The surface this binder covers is made mostly of loops, with a few strand residues among them. It offers exposed nonpolar side chains, including isoleucine, methionine and several prolines, interspersed with polar and charged groups. It belongs to a LamG-like jellyroll fold domain-containing protein from Rhodobacterales, and the sequence here may be one domain of that protein.

The target sequence is: MLGLDFSIASLAMRRKRSAFSPSSIAGLVAWYDPSDQTSLFQDIAMTIPVTQSGDPVAVMLDKSGNGHHMTQPTSASRPVYQTDGTHHWLWADGADDFLAAPPMISDYDFTMLAAVEAMAANGGIVTLHASSSRYWSLHTGAVDANTVYRALDRQGAATTLSVSKTVATAPVIVLGQWVANQVSLSVDGSPFVSAATSGAANDAINLRLFSFRDGNHTGGKLHGVAVYERSLDAGERAALVSAFAHQQGRSL

The binder is a nanobody of 124 residues, which starts as: EVQLVESGGGLVKPGGSLRLSCAASGFNLSLLATAWFRQAPGKEREFVSAIYGAKRTKYADSVKGRFTISRDNAKNSLYLQMNSLRAEDTAVYYCAATFHFSVSPSWDFEDAYWGQGTLVTVSS

Backbone model:
């Protein structure tokens, strides 16, 4: 019994440490990971893979198995793939670069996480878009010379939450969680700050990266995104934050 | 070059069946919302059915239970199986694909790619 228990425990520990995936948490509806170059293509026909830093990204495949692929058919609006040899990200110029995916949320409860770096202020990171006046966003703002990270719930009038982080070049994990009548925000696994919302059902028509409404594009680096059609518990959030921070070369 | 080409239209008696096909080239249909629309003589073009993501589908109430949309990613093709056909199903049927996603009947046509259409006539 003991020899078998040792062998089983050792294998389980190795598999857990090396096998964590956003799909191990129930409710995953989208997962985008620029470090998986097999998910990246330079063209909408998917005939030219991304192979090197500076390649444009017309398609980023959803790794969740749900088919919510990110696309940009306009070549001038494609973010680029970049790498330093160890870490991988998409870079957007903040002018007209963005990606969009089909609708994937229709409920009141959902969670969005983005791993980002050097984000410009006053822009959308990850946005569920219904119209120019109706959207749910992980967002940036500015307070004095600093970028702040926000969760935004706009249903005509906006509810905005902020967590200040001095961020000019620093990588961060931004997590927003919407439940009926409340939005919550965490940065780098911090305790939630929360605010009341109108509780509108999600009727978004797409999910956008680097944009938060028509004509509002955000510059910066994106290391990964995960979207869940449910609220996550504290343990689930901690595991997710730790995994995405690892892709940035961080231990959280 | 992006192209959508419909086929499979024709004359059929009421109660009969047809299967429409739409072959795509120049892009991968699995990346898009893909749909069938139809236009009867003298009427506005109307939504019939859509498929998007891996398995999400939508149907107009007038065709629900009679029509089935499907997509074969390996063949890069969209299909519409039409059963229990009625005279009011007579129309030109169009295949459409778009990166600008909507679940409503008023899919954004400004940025959609459209086929040339295939005529379906349901008549004794």
């Amino acid at each position: 019994m003991l020899g078998l228990d040792f062998s089983i425990a050792s294998l389980a520990m190795r598999r857990k440490r090396s096998a964590f995936s956003p799909s191990s948490i129930a409710g995953l509806v989208a997962w985008y990971d620029p470090s998986d170059q097999t998910s990246l293509f330079q063209d909408i026909a998917m005939t030219i893979p991304v192979t090197q830093s500076g390649d444009p990204v017309a398609v980023m495949l959803d790794k969740s198995g749900n088919g919510h692929h990110m696309t940009q058919p306009t070549s001038a609006s494609r973010p680029v793939y970049q790498t330093d040899g160890t870490h991988h990200w998409l870079w957007a110029d903040g002018a007209d670069d963005f990606l969009a995916a089909p609708p994937m949320i229709s409920d009141y409860d959902f969670t969005m996480l983005a791993a980002v770096e050097a984000m410009a202020a006053n822009g959308g990171i990850v946005t569920l878009h219904a119209s120019s006046s109706r959207y749910w966003s992980l967002h940036t703002g500015a307070v004095d010379a600093n970028t702040v990270y926000r969760a935004l719930d706009r249903q005509g009038a906006a509810t905005t939450l902020s967590v200040s982080k001095t961020v000019a070049t620093a990588p961060v994990i931004v997590l927003g969680q919407w439940v009926a009548n409340q939005v919550s925000l965490s940065v780098d696994g911090s305790p939630f700050v929360s605010a009341a919302t109108s509780g509108a059902a999600n009727d978004a028509i797409n999910l956008r990266l680097f944009s938060f409404r028509d004509g509002n594009h955000t510059g910066g680096k994106l290391h990964g995104v995960a979207v869940y059609e449910r609220s996550l518990d504290a343990g689930e959030r901690a595991a997710l934050v730790s995994a995405f921070a690892h892709q940035q070369g961080r231990s959280l | 070059e992006v192209q959508l080409v419909e086929s499979g239209g024709g004359l059929v008696k009421p109660g009969g069946s047809l299967r429409l096909s739409c072959a795509a080239s120049g892009f991968n249909l699995s990346l898009l919302a893909t749909a069938w629309f139809r236009q009867a003589p003298g009427k506005e073009r109307e939504f019939v059915s859509a498929i998007y993501g891996a398995k999400r589908t939508k149907y107009a109430d007038s065709v629900k239970g009679r029509f089935t949309i499907s997509r074969d990613n390996a063949k890069n093709s969209l299909y519409l199986q039409m059963n229990s056909l009625r005279a009011e199903d007579t129309a030109v049927y169009y295949c459409a694909a778009t990166f600008h996603f909507s679940v409503s009947p008023s899919w954004d046509f400004e940025d959609a790619y459209w086929g040339q259409g295939t005529l379906v006539t349901v008549s004794s």

Residues are numbered sequentially along each chain, not by an antibody scheme. Every structure and outcome here is computed: a prediction, not an assay, decides each verdict.

All three binding loops of the starting nanobody meet the target. In CDR1, Phe27 rests on target Ile44, and Leu31 sits among target Met46, Val59, His69 and Thr71. In CDR2, Tyr52 lies against target Pro103, Ala54 touches target Asn66 and shares a backbone-to-backbone hydrogen bond with it, and Arg56 lies along target Met104 and hydrogen bonds to its backbone. In CDR3, Phe99 covers target Ile44, Thr71 and Pro73, Phe101 meets target Pro102 and Pro103, and Val103 also touches that Pro103. Each trial edits the best design so far, called the template, and is compared with it.

Trial 1 puts methionine in place of Phe99 and isoleucine in place of Val103, both in the binder's CDR3. The pair is predicted to make a much looser binder than the template. The variant has no reliable placement on the target, so we can reason only from the old contacts. Methionine is nonpolar but lacks the flat ring that covers target Ile44, Thr71 and Pro73, while isoleucine adds bulk beside target Pro103. Either edit could be responsible, and neither is kept.

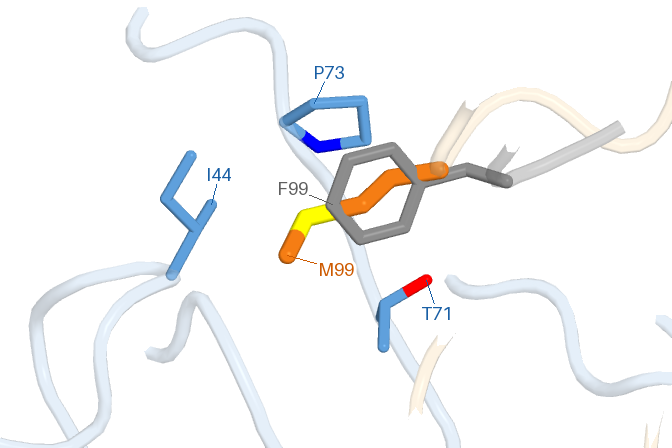
Methionine in place of binder Phe99, with the old side chain gray, the new one orange, and target Ile44, Thr71 and Pro73 blue. These views use one predicted model apiece and draw its polar contacts as dashes; only those that persist from model to model count as bonds in the text.

Trial 2 has arginine in place of binder Phe99, and predicted binding is greatly diminished. Again no dependable complex emerges, but this time the loss belongs to a single edit. A flexible, charged side chain is probably a poor substitute for an aromatic ring on the largely nonpolar patch around target Ile44 and Pro73. The template stays as it is.

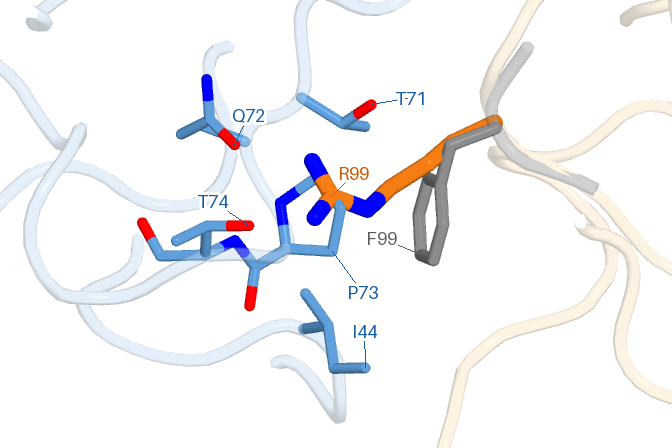
Arginine in place of binder Phe99, laid onto the earlier design's pose near target Ile44, Thr71 and Pro73.

In trial 3, with alanine in place of Asn28 in CDR1 and serine in place of Phe99, the binder's modelled hold on the target loosens sharply. In the template, Asn28 only grazes target Met46, whereas Phe99 spans a patch that serine is too small and polar to cover. Loss of the ring is therefore the likelier cause, although the edits are not separated and the new contacts are uncertain. Both are dropped.

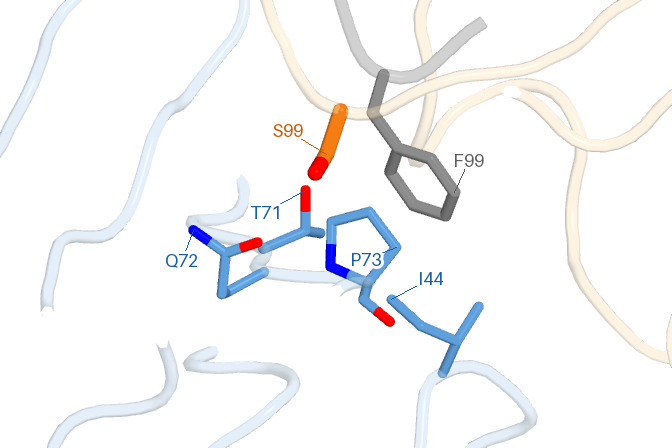
Serine in place of binder Phe99, with target Ile44, Thr71, Gln72 and Pro73.

Trial 4 gives the binder tryptophan in place of Asn28 and isoleucine in place of Phe99, and the computed verdict is a large setback. No trustworthy binding arrangement is found. Isoleucine keeps position 99 nonpolar, but its branched shape may not cover target Ile44, Thr71 and Pro73 as the ring does. The bulky tryptophan could also interfere near target Met46, so we cannot blame the isoleucine alone. Neither edit is carried forward.

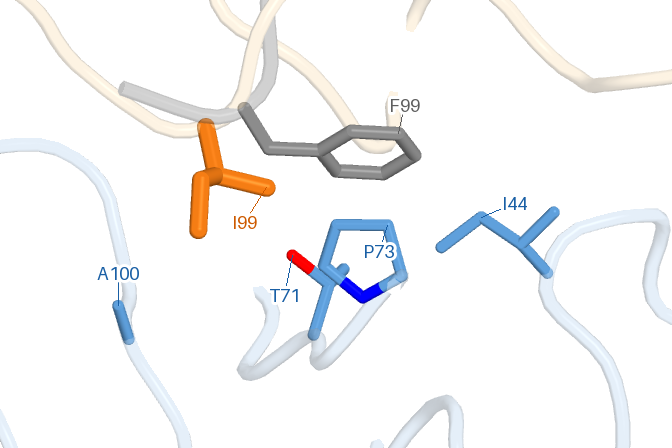
Isoleucine in place of binder Phe99, with target Ile44, Thr71, Pro73 and Ala100.

For trial 5, with glycine in place of binder Asn28 and phenylalanine in place of binder Ala54, predicted binding strength is far lower than for the template. The variant's position on the target is unresolved. Ala54 in CDR2 normally comes close enough to target Asn66 for their backbones to hydrogen bond, and a large ring may obstruct that approach. Glycine may also make CDR1 more mobile. The starting design remains the template.

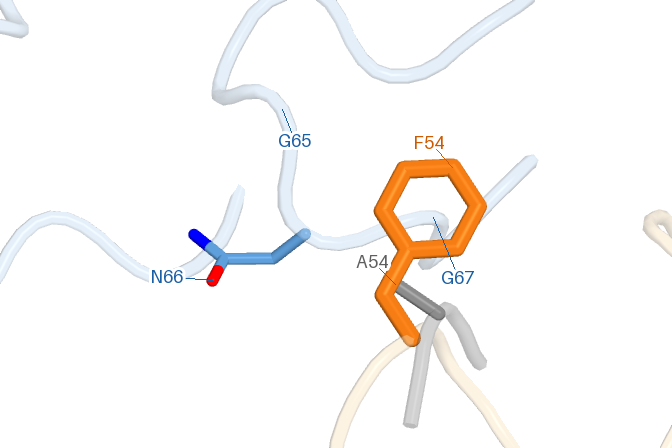
Phenylalanine in place of binder Ala54, with target Gly65, Asn66 and Gly67.

In trial 6, proline in place of binder Asn28 is predicted to make a tighter binder than the template. Where asparagine only brushes target Met46, proline settles against both Ala45 and Met46. Its compact nonpolar ring suits those side chains, and its restricted backbone may also steady CDR1. This weakens the idea that simply losing the asparagine explains trials 3 to 5. Pro28 is carried forward in the new template.

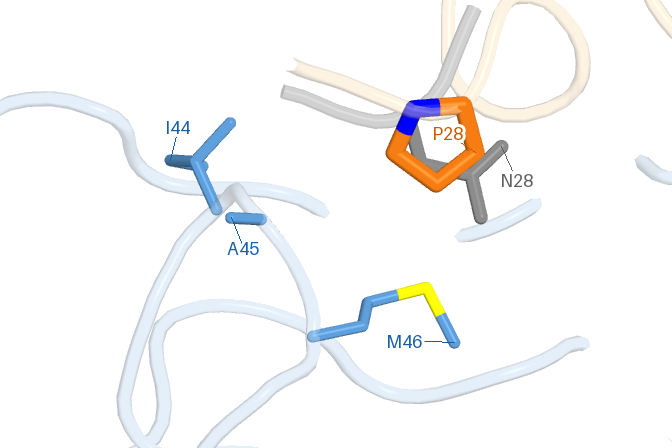
Proline in place of binder Asn28, with target Ile44, Ala45 and Met46.

Trial 7 has valine in place of binder Leu31 and glycine in place of binder Arg56, and modelled binding is greatly diminished. The complex is too uncertain to supply new contacts. In the template, Leu31 reaches target Met46, Val59, His69 and Thr71, and the shorter valine may leave a gap there. Arg56 in this template lies against target Met104, hydrogen bonds to its backbone and to target His68, and forms a salt bridge with target Glu229. Glycine has no side chain to do any of this, but the paired edits cannot tell us which change matters. Both are discarded.

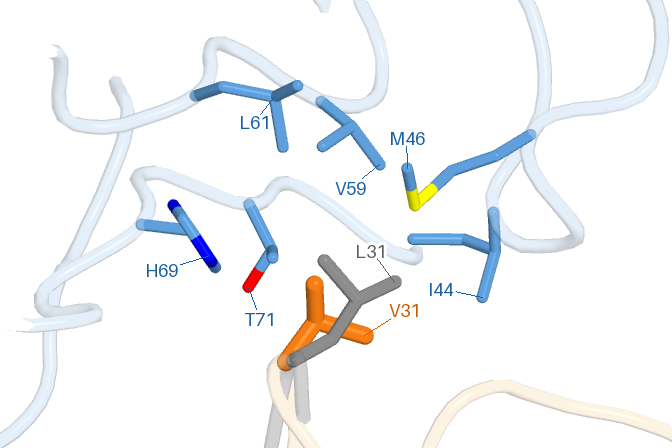
Valine in place of binder Leu31, with target Met46, Val59, His69 and Thr71 among the surrounding residues.

In trial 8, with leucine in place of Gly53 in CDR2, the binder's predicted hold loosens greatly. The glycine only skims target Asn66, Gly67, His68 and Pro102, yet the leucine variant finds no convincing fit. There may be no room for a side chain this large, or the loop may need a backbone shape that glycine adopts easily. A residue can thus matter while making little contact, and Gly53 stays.

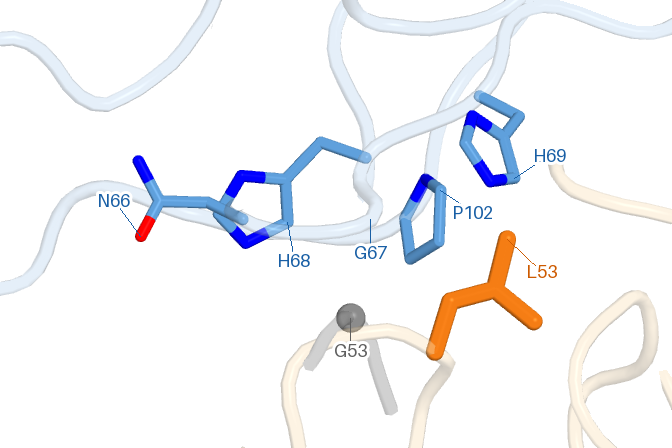
Leucine in place of binder Gly53, with target Asn66, Gly67, His68, His69 and Pro102.

Trial 9, methionine in place of Val103 in the binder's CDR3, amounts to a predicted setback. Methionine keeps the contact with target Pro103 and also reaches target Ile205, but the contacts of CDR2 change too. Binder Arg56 gains contact with target Pro103 and a hydrogen bond to the backbone of target Ile105, while losing its salt bridge to Glu229. Binder Ala54 loses both its packing and its backbone hydrogen bond with target Asn66. The longer side chain may shift how the nanobody sits, at a cost greater than the local gain. Val103 is retained.

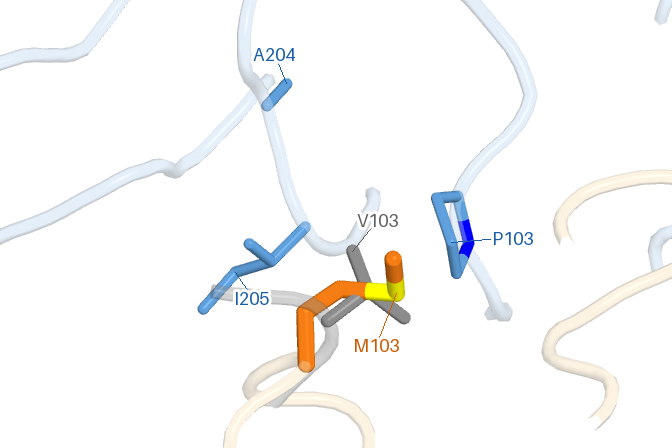
Methionine in place of binder Val103, with target Pro103, Ala204 and Ile205.

For trial 10, with glutamine in place of binder Phe99 and isoleucine in place of binder Phe101, computed binding strength falls far below the template's. No clear bound arrangement emerges. CDR3 loses two aromatic rings, one from the patch around target Pro73 and one from beside target Pro102. The polar glutamine fits the pattern of other replacements at position 99, so the separate importance of Phe101 remains unknown. The template keeps both rings.

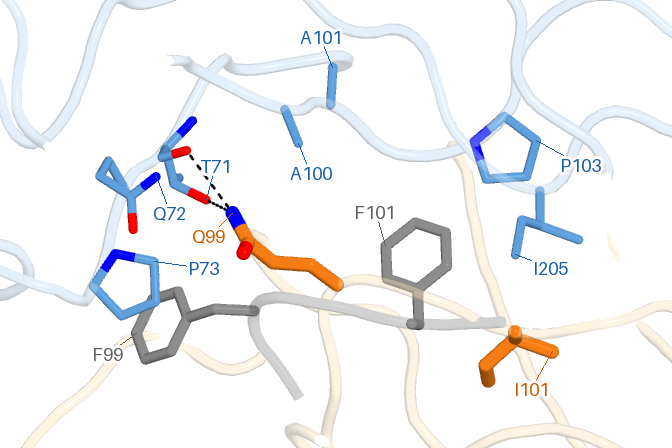
Glutamine in place of binder Phe99 and isoleucine in place of binder Phe101, near target Thr71, Pro73, Ala100, Ala101 and Pro103.

In trial 11, arginine in place of Ser30 in CDR1 and glutamate in place of Ser102 in CDR3 are predicted to make the binder tighter. Ser30 lightly touches target Gly67 and His69, and arginine extends that light contact to target Met46 and Leu61. Glutamate, like the serine before it, only grazes target Ile205. These faint contacts do not explain the gain, and neither edit can take the credit alone. Arg30 and Glu102 both join the template.

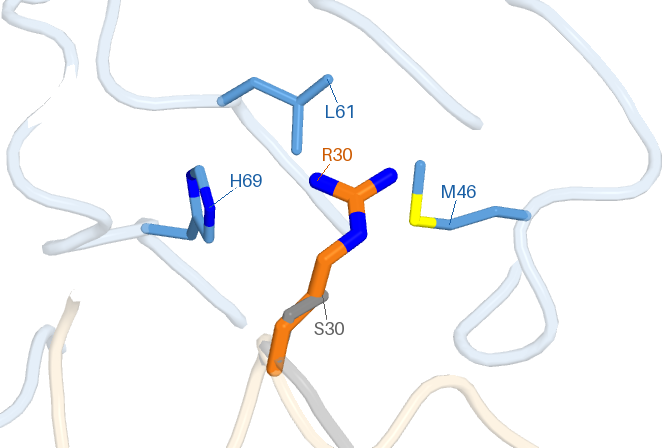
Arginine in place of binder Ser30, with target Met46, Leu61 and His69.

Trial 12 has arginine in place of binder Ala54 and lysine in place of binder Arg56, and predicted binding is much diminished. The variant cannot be placed with any certainty. Like phenylalanine in trial 5, arginine may be too large for the close approach to target Asn66. Lysine keeps the positive charge at position 56 but may not reproduce the hydrogen bonds to target His68 and Met104. Neither edit is kept.

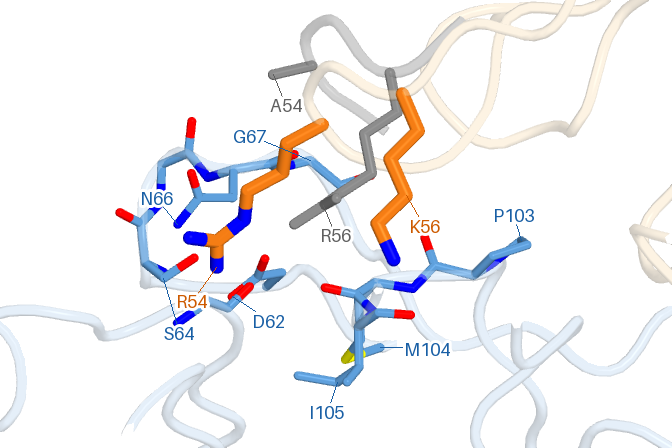
Lysine in place of binder Arg56 and arginine in place of binder Ala54, laid onto the earlier design's pose near target Gly65, Asn66, Pro103 and Met104.

In trial 13, with aspartate in place of His100 in CDR3, the binder's modelled hold is essentially unchanged. Neither side chain makes lasting contact with the target, which probably explains why the change in charge is tolerated. Nearby, binder Glu102 now rests against target Ile205, without evident benefit. The template keeps His100.

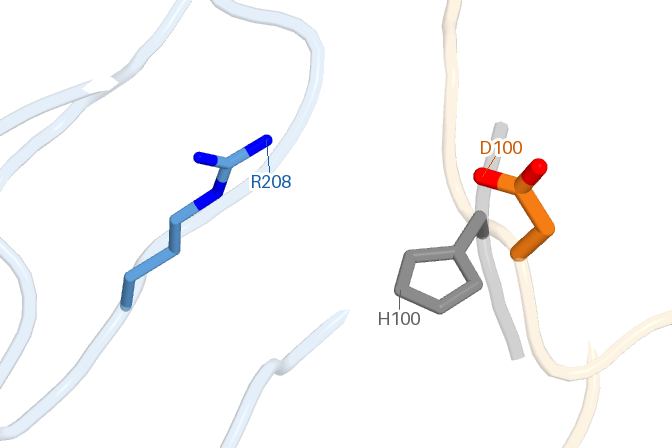
Aspartate in place of binder His100, with target Arg208.

Trial 14 combines serine in place of binder Arg56 with aspartate in place of binder His100, and the predicted result is a large improvement. Neither new residue holds a steady contact, and the arginine's interactions with target His68, Met104 and Glu229 are gone. The gains appear in CDR3, where binder Glu102 meets target His129, and binder Ser104 and Trp107 both meet target Ala204. Since aspartate alone is neutral on the same template, the serine seems decisive, either by itself or in concert with it. Removing the long arginine may let CDR3 settle closer, which would also point to the edits at positions 31 and 54 as the likelier problems in trials 7 and 12. Both edits are kept.

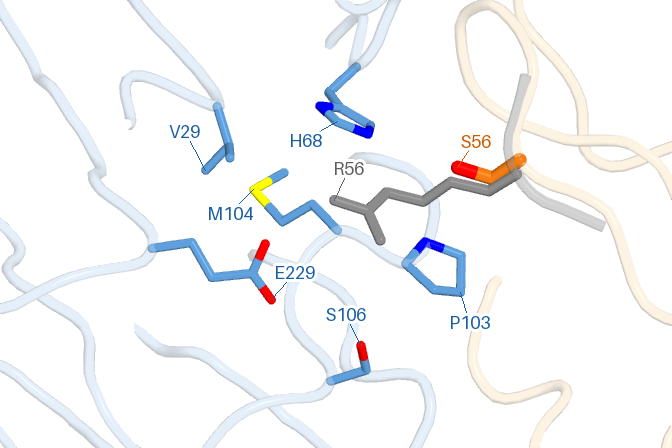
Serine in place of binder Arg56, near target His68, Pro103, Met104 and Glu229.

The best design overall is that of trial 14, which carries Pro28, Arg30, Ser56, Asp100 and Glu102. Its interface is confidently modelled, and it is predicted to bind far better than the starting design.

Its sequence is: EVQLVESGGGLVKPGGSLRLSCAASGFPLRLLATAWFRQAPGKEREFVSAIYGAKSTKYADSVKGRFTISRDNAKNSLYLQMNSLRAEDTAVYYCAATFDFEVSPSWDFEDAYWGQGTLVTVSS

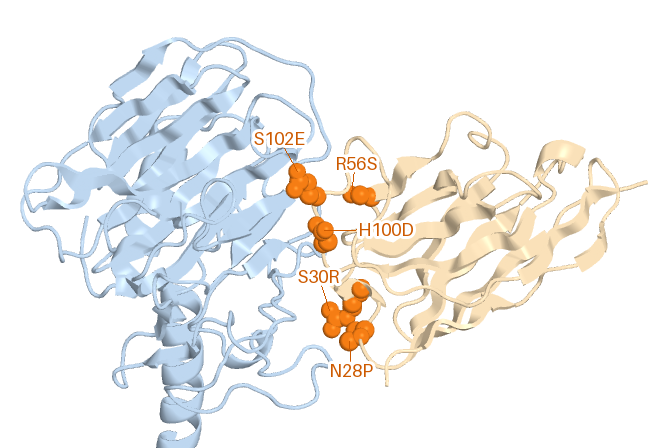
The whole final complex, with the target pale blue, the binder pale orange, and the side chains that differ from the start as orange spheres.

Against this target, the predictions favor close nonpolar packing around target Ile44, Met46, Thr71 and Pro73. The binder supplies it with aromatic rings at positions 27 and 99, proline at 28 and leucine at 31. Every variant lacking Phe99 fares much worse, although only arginine is tested there alone. At the edge of this patch, binder Arg30 hydrogen bonds to target His69 in the final model. In CDR3, Phe101 lies across target Ala100, Ala101, Pro102 and Asn206, the acidic Glu102 touches target His129 and forms a salt bridge with target Arg208, and Ser104 and Trp107 rest on target Ala204. These contacts belong to the favored design, but their individual worth is untested.

In CDR2, beside the ring of Tyr52 on target Pro103, the predictions favor small residues: glycine at 53, alanine at 54 with its backbone bond to target Asn66, and serine at 56, accompanied by aspartate at 100 in CDR3. They argue against giving up the ring at binder position 99, adding bulk at 53 or lengthening Val103 to methionine, and, less certainly, against enlarging Ala54 or shortening Leu31. Above all, they appear to favor side chains that let the three loops sit on the target together, even at the price of a salt bridge or a hydrogen bond.